Client: The target is UPF0298 protein FRX51_05115, with this sequence: MFERQKRLGLLVYLYYNRDAKKLSQYGDKIYHSKKMRYLLLYVNAEGAEQILAEISQLNYVKTVLPSYFTDINQEFVGNLQE

The starting minibinder is: SKEEKMIIMTVNLVTYLTNNGEKYIDKLQEEGKEVSVRRVYRLLKRLEKQFGERYGFDEEIDEFLNVLRQLNNIAKVLYLDFVRRKKAQQ

Predicted starting complex, target first:
């Protein structure tokens, strides 16, 4: 029986927007903010710690953070179901 | 900070779009309907408009406009993920 692979979002902060294309090898580029120089990258939850560690060591990456949706929801003013 | 709040709002919008896009793809599959980038894109466009109207996140905000410009890419990513999952079942 096939199970759906869980995906995790990684917030990848860049020194330069031109380096975003180099991250395609690690996962799916969902959204790129050129103004704020970050990339939301979706990776499989299995192996995500290894991918995060690899990305954090890249000299063109400023920082990488897991996207924790529960913390994000607390900052959101309204309930999406209303 | 303002920057952090904008990033949080933008990520919330993109997460909302991707979650509902996936649910819509599952619904199409259950109903035996075609799954396509165009169908997913049309849903995402409607949902982003509704999100913006409800939470005050609109075209005057650069990040909201930037999400609008990337909706087709988001739809394509969701579609390709569906294709990969379907092949893995074989």
């Amino acid at each position: 029986m096939f199970e759906r692979q869980k995906r995790l979002g990684l917030l990848v902060y860049l020194y330069y927007n031109r380096d975003a294309k180099k991250l395609s090898q690690y996962g799916d580029k969902i959204y790129h903010s050129k103004k704020m120089r970050y990339l939301l990258l979706y990776v499989n939850a299995e192996g995500a710690e290894q991918i995060l560690a690899e990305i954090s060591q890249l000299n063109y990456v400023k920082t990488v953070l897991p996207s924790y949706f529960t913390d994000i929801n607390q900052e959101f003013v309204g309930n999406l179901q209303e | 900070s303002k920057e952090e709040k904008m990033i949080i709002m933008t990520v919330n919008l993109v997460t909302y779009l991707t979650n509902n896009g996936e649910k819509y793809i599952d619904k199409l599959q259950e109903e035996g309907k075609e799954v396509s980038v165009r169908r997913v894109y049309r849903l995402l466009k409607r949902l982003e408009k509704q999100f913006g109207e409800r939470y005050g996140f609109d075209e005057e905000i650069d990040e909201f406009l930037n999400v609008l410009r990337q909706l087709n890419n988001i739809a394509k990513v969701l579609y390709l993920d569906f294709v990969r999952r379907k092949k893995a079942q074989q």

Consultant: All structures and binding effects here are computed predictions, with no experimental measurements behind them.

Client: The first mutant is T18S. The binder's T18, in helix 1, rests against the target's Y42 and hydrogen-bonds to it.

Consultant: That is expected to hurt badly, and no reliable binding pose emerges. Serine keeps the hydroxyl but lacks threonine's methyl group, which may supply packing or hold the hydroxyl in position.

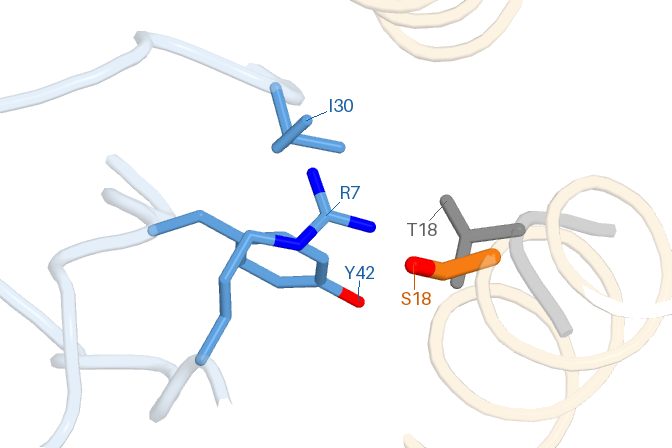
T18S is shown near the target's R7, I30 and Y42, with the old side chain gray, the new one orange and target residues blue. Here and below, any dashes link polar atoms that lie close in one sampled model; the discussion ignores those that don't recur across predictions.

Client: What about T10M/L78H? The binder's T10 lies against target Y31, while L78, in helix 3, only grazes target R7.

Consultant: The calculation strongly disfavors the pair and cannot place the binder with confidence. Methionine might crowd Y31, or histidine might disturb the binder's hydrophobic packing, but the effects cannot be separated.

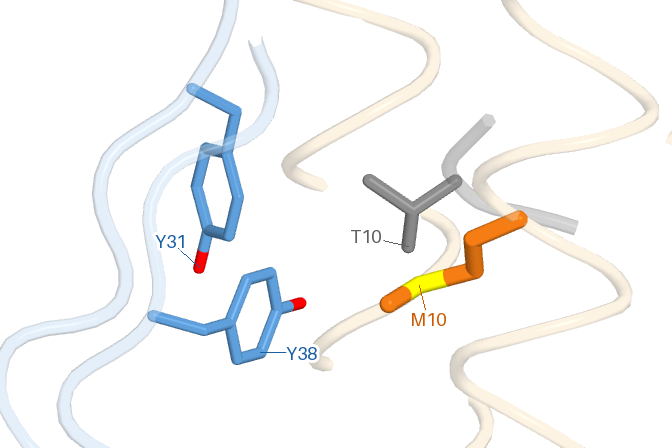
T10M is shown with the target's Y31 and Y38.

Client: Next is E63Q/R84D, in helix 3. E63 hydrogen-bonds to the target's Y31 and S33 and touches its M36. R84 forms a salt bridge with target D28.

Consultant: This is expected to hurt a great deal, leaving the pose uncertain. Aspartate would face D28 with a like charge, and neutral glutamine may accept hydrogen bonds less well than glutamate. Either could be responsible.

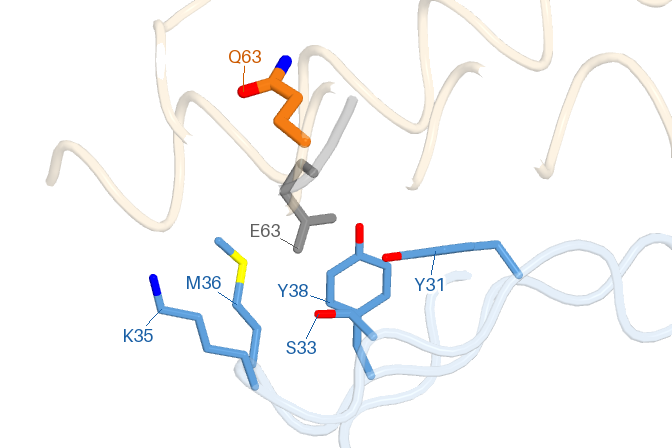
E63Q is shown with the target's Y31, S33, K35, M36 and Y38.

Client: And R54H/L78Y? The binder's R54, in helix 2, brushes the target's N79, L80 and E82, and L78 is at the fringe by target R7.

Consultant: It is heavily disfavored, with no dependable pose. Such faint contacts do not explain the loss, though the new rings might fit poorly within the binder itself.

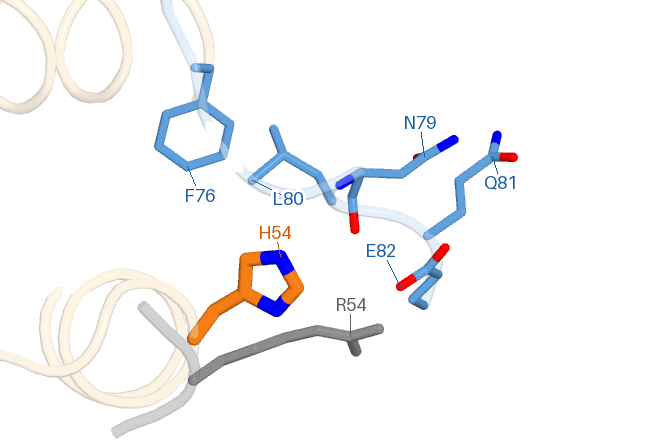
R54H is shown with the target's F76, N79, L80, Q81 and E82.

Client: In V11I/F51L, the binder's V11 starts against target F69, and its F51 against target F76.

Consultant: The calculation disfavors this by a wide margin. The pose shifts, and I11 meets the target's L11 and S67 instead. L51 still reaches F76, but binder N12 loses it. Although binder Y16 gains target I72 and binder K33 pairs with target E82, the reshaped hydrophobic surface apparently fits less well.

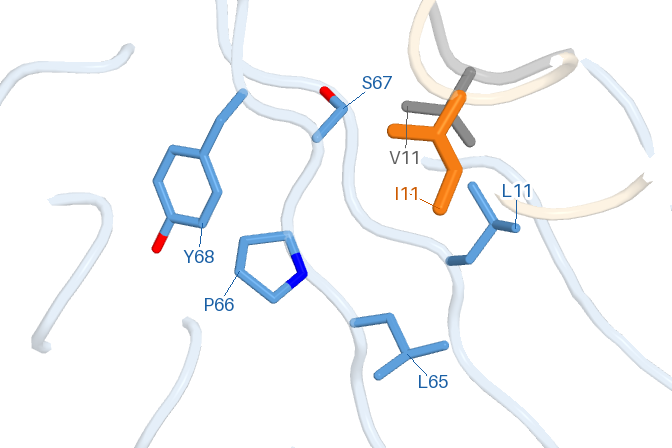
V11I is shown with the target's L11, L65, P66, S67 and Y68.

Client: How does Y55T fare? That helix 2 tyrosine leans on the target's F76 and N79.

Consultant: It is expected to hurt severely, and the complex is no longer confidently modelled. Threonine is probably too short to cover F76 as an aromatic ring can, and its branched shape suits helices less well.

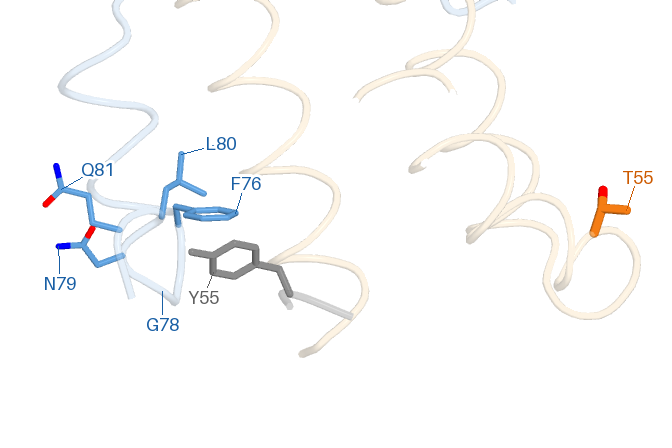
Y55T is shown with the target's F76, G78, N79, L80 and Q81.

Client: Take I8V/Q89N. The binder's I8 has no lasting target contact, and Q89 touches target F2.

Consultant: The calculation is essentially indifferent. V8 stays clear of the target and N89 still reaches F2, while binder E22 and D81 gain contacts with target R4. Both shortenings seem tolerable, but the starting design remains the best design so far.

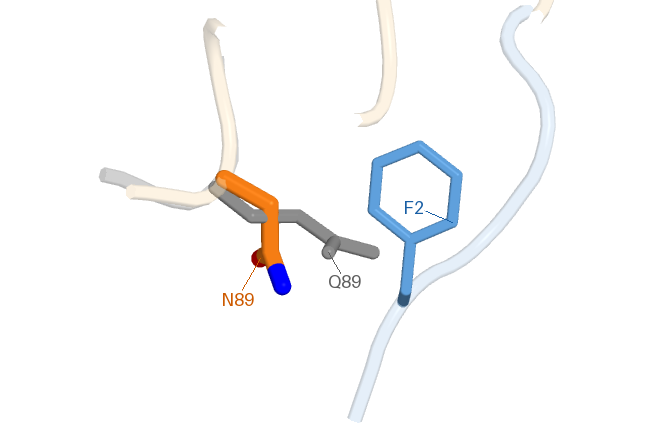
Q89N is shown with the target's F2.

Client: What of V14A? The binder's V14 nestles against the target's Y31 and L40.

Consultant: Little change is expected. Alanine only skims the target's I30, Y31 and L40, and binder T18 and N66 lose hydrogen bonds to target Y42 and Y31, respectively. Neighbors may compensate: binder V11 gains target Y38 and L40, and binder N19 bonds to Y42.

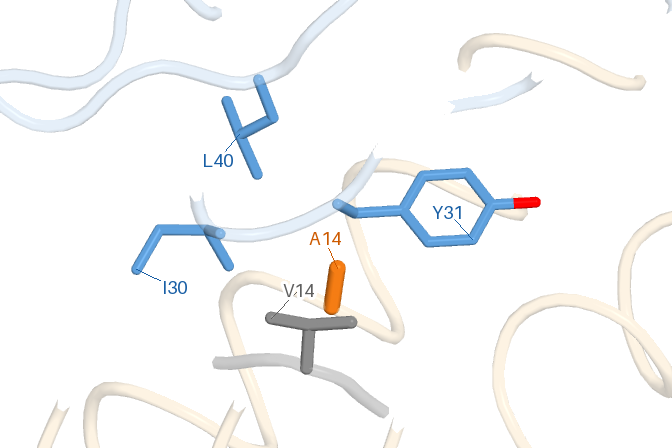
V14A is shown with the target's I30, Y31 and L40.

Client: Now L78A alone, replacing the binder leucine that grazes target R7.

Consultant: It is strongly disfavored, and no convincing pose is found. Its target contact is too slight to explain that, so leucine may support the binder's fold. This would also fit the mutants carrying histidine or tyrosine here, though both had another edit.

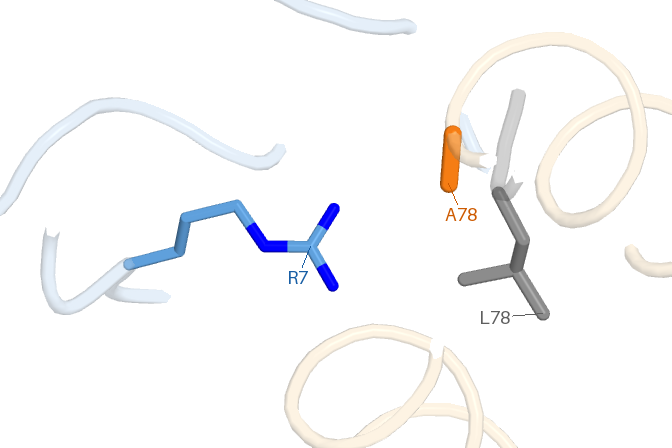
L78A is shown with the target's R7.

Client: Consider E3S/E22G. The binder's E3 touches target M36, and E22 makes a salt bridge with target R7.

Consultant: The pair is neither favored nor disfavored. S3 lets go of M36, and G22 just brushes target R4. As the pose shifts, binder V14 and T18 gain target I30 and binder Y16 gains target V77, perhaps offsetting those losses and the loosened hold on target F76.

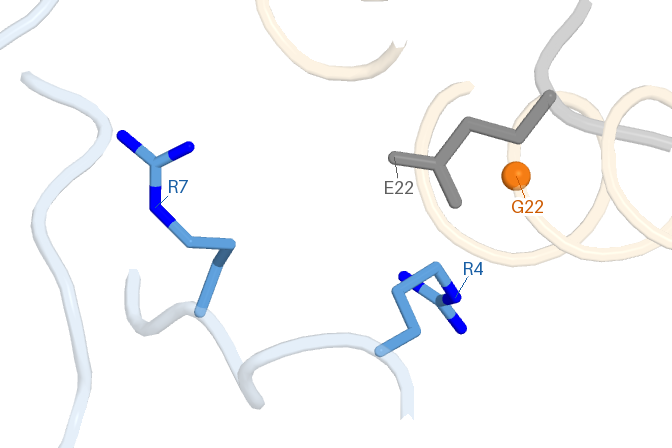
E22G is shown with the target's R4 and R7.

Client: What about T15H? The binder's T15, in helix 1, sits against target F69.

Consultant: This is expected to help, and it becomes the best design so far. In a shifted pose, H15 keeps F69, extends to the target's L40 and Y42, and hydrogen-bonds to Y42 and S67. Its ring likely suits a site offering both nonpolar surface and hydroxyl groups. Binder E63 also gains a hydrogen bond to target Y38, though binder N12 loses target F76.

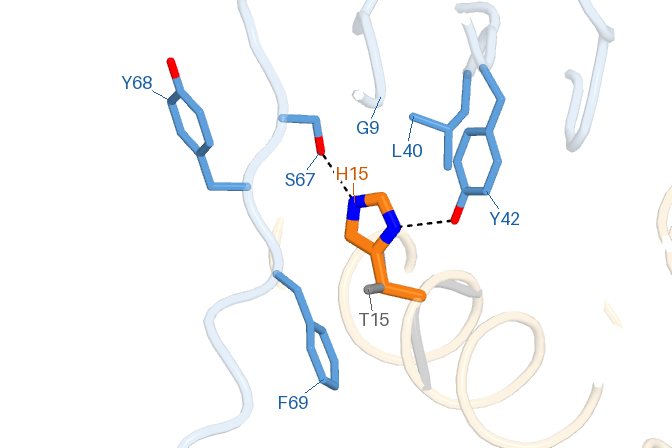
T15H is shown with the target's G9, L40, Y42, S67, Y68 and F69.

Client: With H15 carried forward, what does K27E do? The binder's K27 makes no persistent target contact.

Consultant: It is expected to make little difference, so it is not kept. E27 also stays off the target, which probably makes the charge reversal tolerable. A few contacts lapse elsewhere, including the salt bridge from binder E22 to target R4.

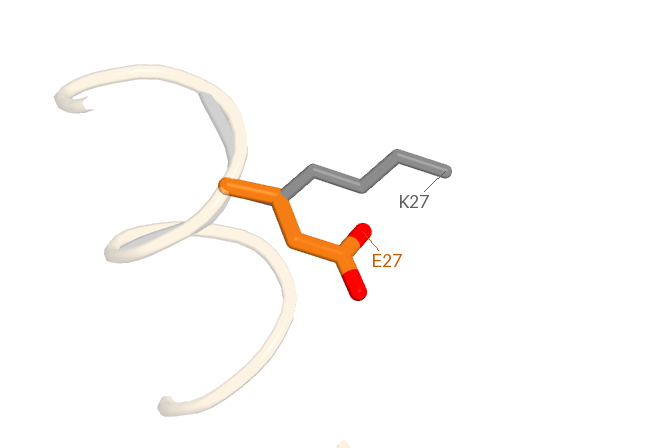
K27E is shown, with no target residue close enough to draw.

Client: And Y24F? The binder's Y24 has only glancing contact with the target's L80 and E82.

Consultant: The calculation disfavors it sharply and yields no trustworthy pose. Only a hydroxyl is removed. It might make a stabilizing bond within the binder, but the target contacts do not account for the result.

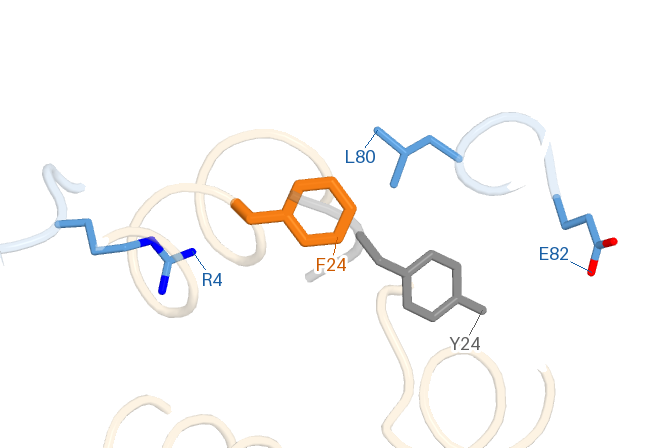
Y24F is shown with the target's R4, L80 and E82.

Client: Then comes Y16F/Y24W. The binder's Y16 now rests on target F76, while Y24 skirts target L80 and E82.

Consultant: Expect this to hurt greatly, with the binder's placement unresolved. Tryptophan, like phenylalanine, lacks the hydroxyl that may matter at position 24, so Y16F cannot be blamed separately.

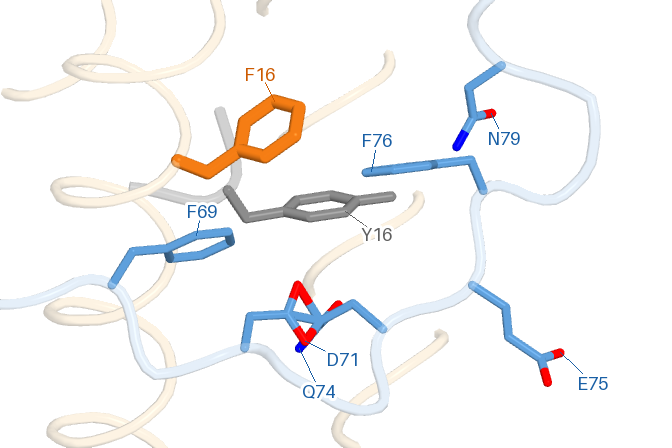
Y16F is shown with the target's F69, D71, Q74, E75, F76 and N79.

Client: What happens with I7S/L47F? The binder's I7 fits against the target's Y13, M36 and Y38, and L47 lightly touches target N79.

Consultant: The pair is disfavored. S7 retains only Y38, F47 holds no stable target contact, and binder E63 loses M36 and Y38. Putting a small polar residue against a hydrophobic patch is a plausible cause, although L47F may contribute.

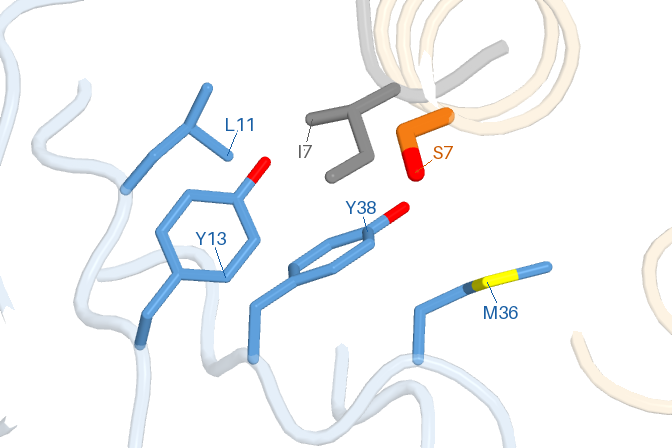
I7S is shown with the target's L11, Y13, M36 and Y38.

Client: How about R46K? The binder's R46, in helix 2, lies against target E82 in a salt bridge.

Consultant: The calculation rates it about level with the best design so far, which stays. Lysine keeps the charge but makes no regular target contact, and binder N66 loses its hydrogen bonds to target Y31 and H32. The E82 bridge appears dispensable.

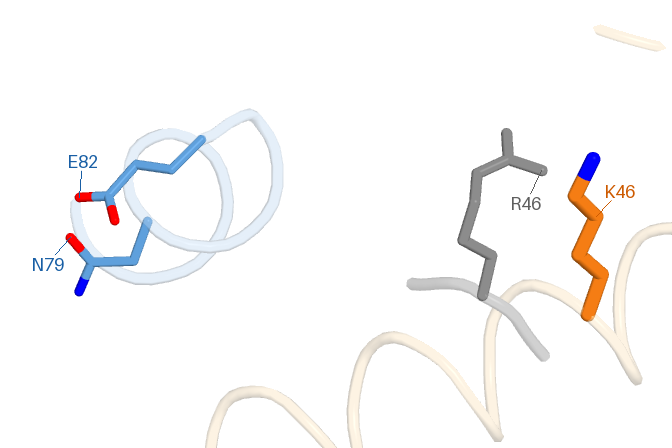
R46K is shown with the target's N79 and E82.

Client: And F51S? In the best design so far, the binder's F51 has no consistent target contact.

Consultant: It is expected to hurt substantially, and the model settles on no credible pose. Lost target contacts cannot explain that. The ring may brace the binder's helices, a role that serine, and perhaps the earlier leucine, would fill poorly.

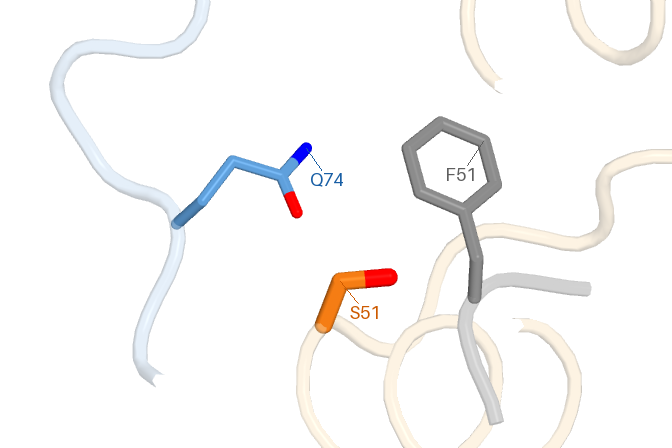
F51S is shown with the target's Q74.

Client: Next is H15N/Y24F. The binder's H15 touches the target's L40, Y42 and F69 and hydrogen-bonds to Y42 and S67. Y24 grazes target L80 and E82.

Consultant: This is strongly disfavored, with the pose left in doubt. Asparagine offers less packing surface than histidine, but Y24F alone already has this outcome, so we learn little about position 15.

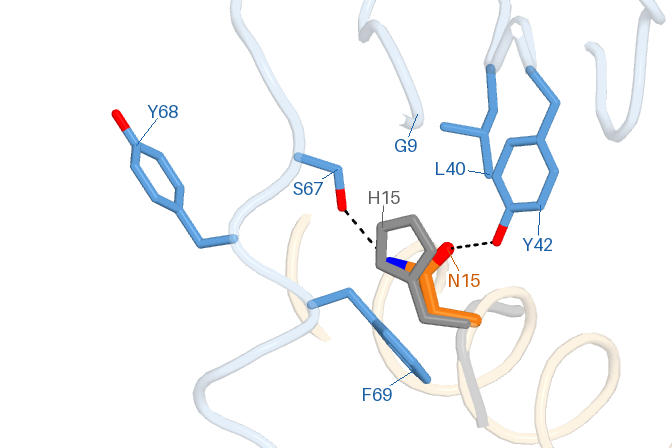
H15N is shown with the target's G9, L40, Y42, S67, Y68 and F69.

Client: What about E3K/R85Q? The binder's E3 touches target M36, and R85, in helix 3, presses against the like-charged target R4.

Consultant: The calculation favors it, making it the best design so far. K3 keeps M36, while Q85 lies against the target's F2 and Q5 and hydrogen-bonds to Q5's backbone. Binder K86 gains F2, and binder Q89 bonds to the backbone of target E3. Relieving the repulsion with R4 plausibly helps, but neither edit is tested alone.

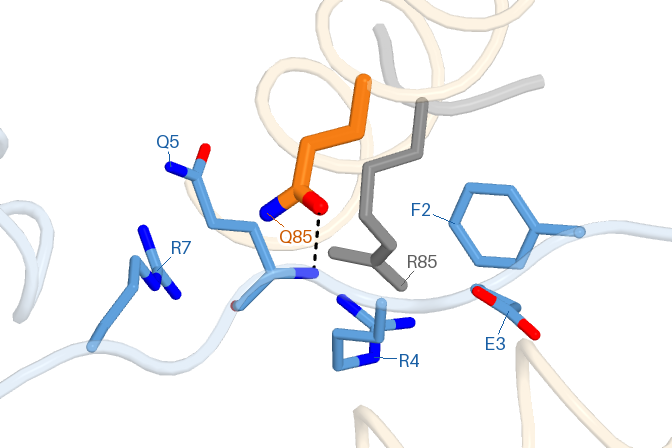
R85Q is shown with the target's F2, E3, R4, Q5 and R7.

Client: Which design is best overall?

Consultant: The one carrying E3K/T15H/R85Q, which is favored over the start and has a confidently predicted interface. Its sequence is: SKKEKMIIMTVNLVHYLTNNGEKYIDKLQEEGKEVSVRRVYRLLKRLEKQFGERYGFDEEIDEFLNVLRQLNNIAKVLYLDFVRQKKAQQ

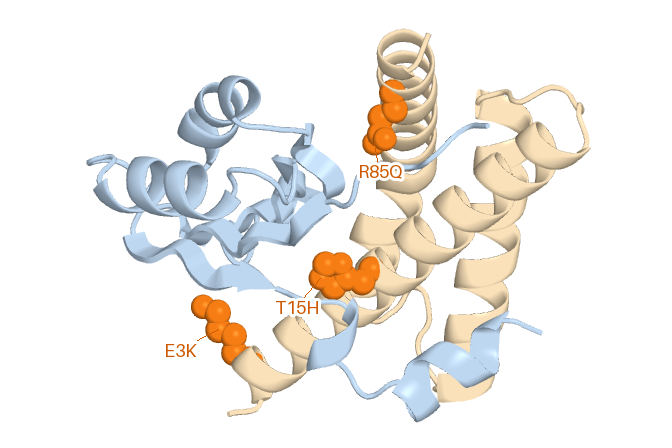
The final complex is shown with the target pale blue, the binder pale orange and the side chains that differ from the start as orange spheres.

Client: So what does this target want from a binder?

Consultant: The predictions favor helices 1 and 3 covering the target's strands. Histidine at binder position 15 combines packing with hydrogen bonds to target Y42 and S67, and T18 meets Y42 better than serine does. Aromatic Y55, in helix 2, covers target F76. From paired edits, they more tentatively favor hydrophobic I7 against target Y13, M36 and Y38, the acceptor E63 by target Y31 and S33, positive R84 opposite target D28, and neutral Q85 near target R4.

Binder positions 14, 27 and 46 tolerate the edits tried. The predictions argue against shrinking T18 or Y55, and probably against placing like charges face to face. They also favor keeping the binder's Y24, F51 and L78, since even residues with little target contact may hold the binding surface in shape.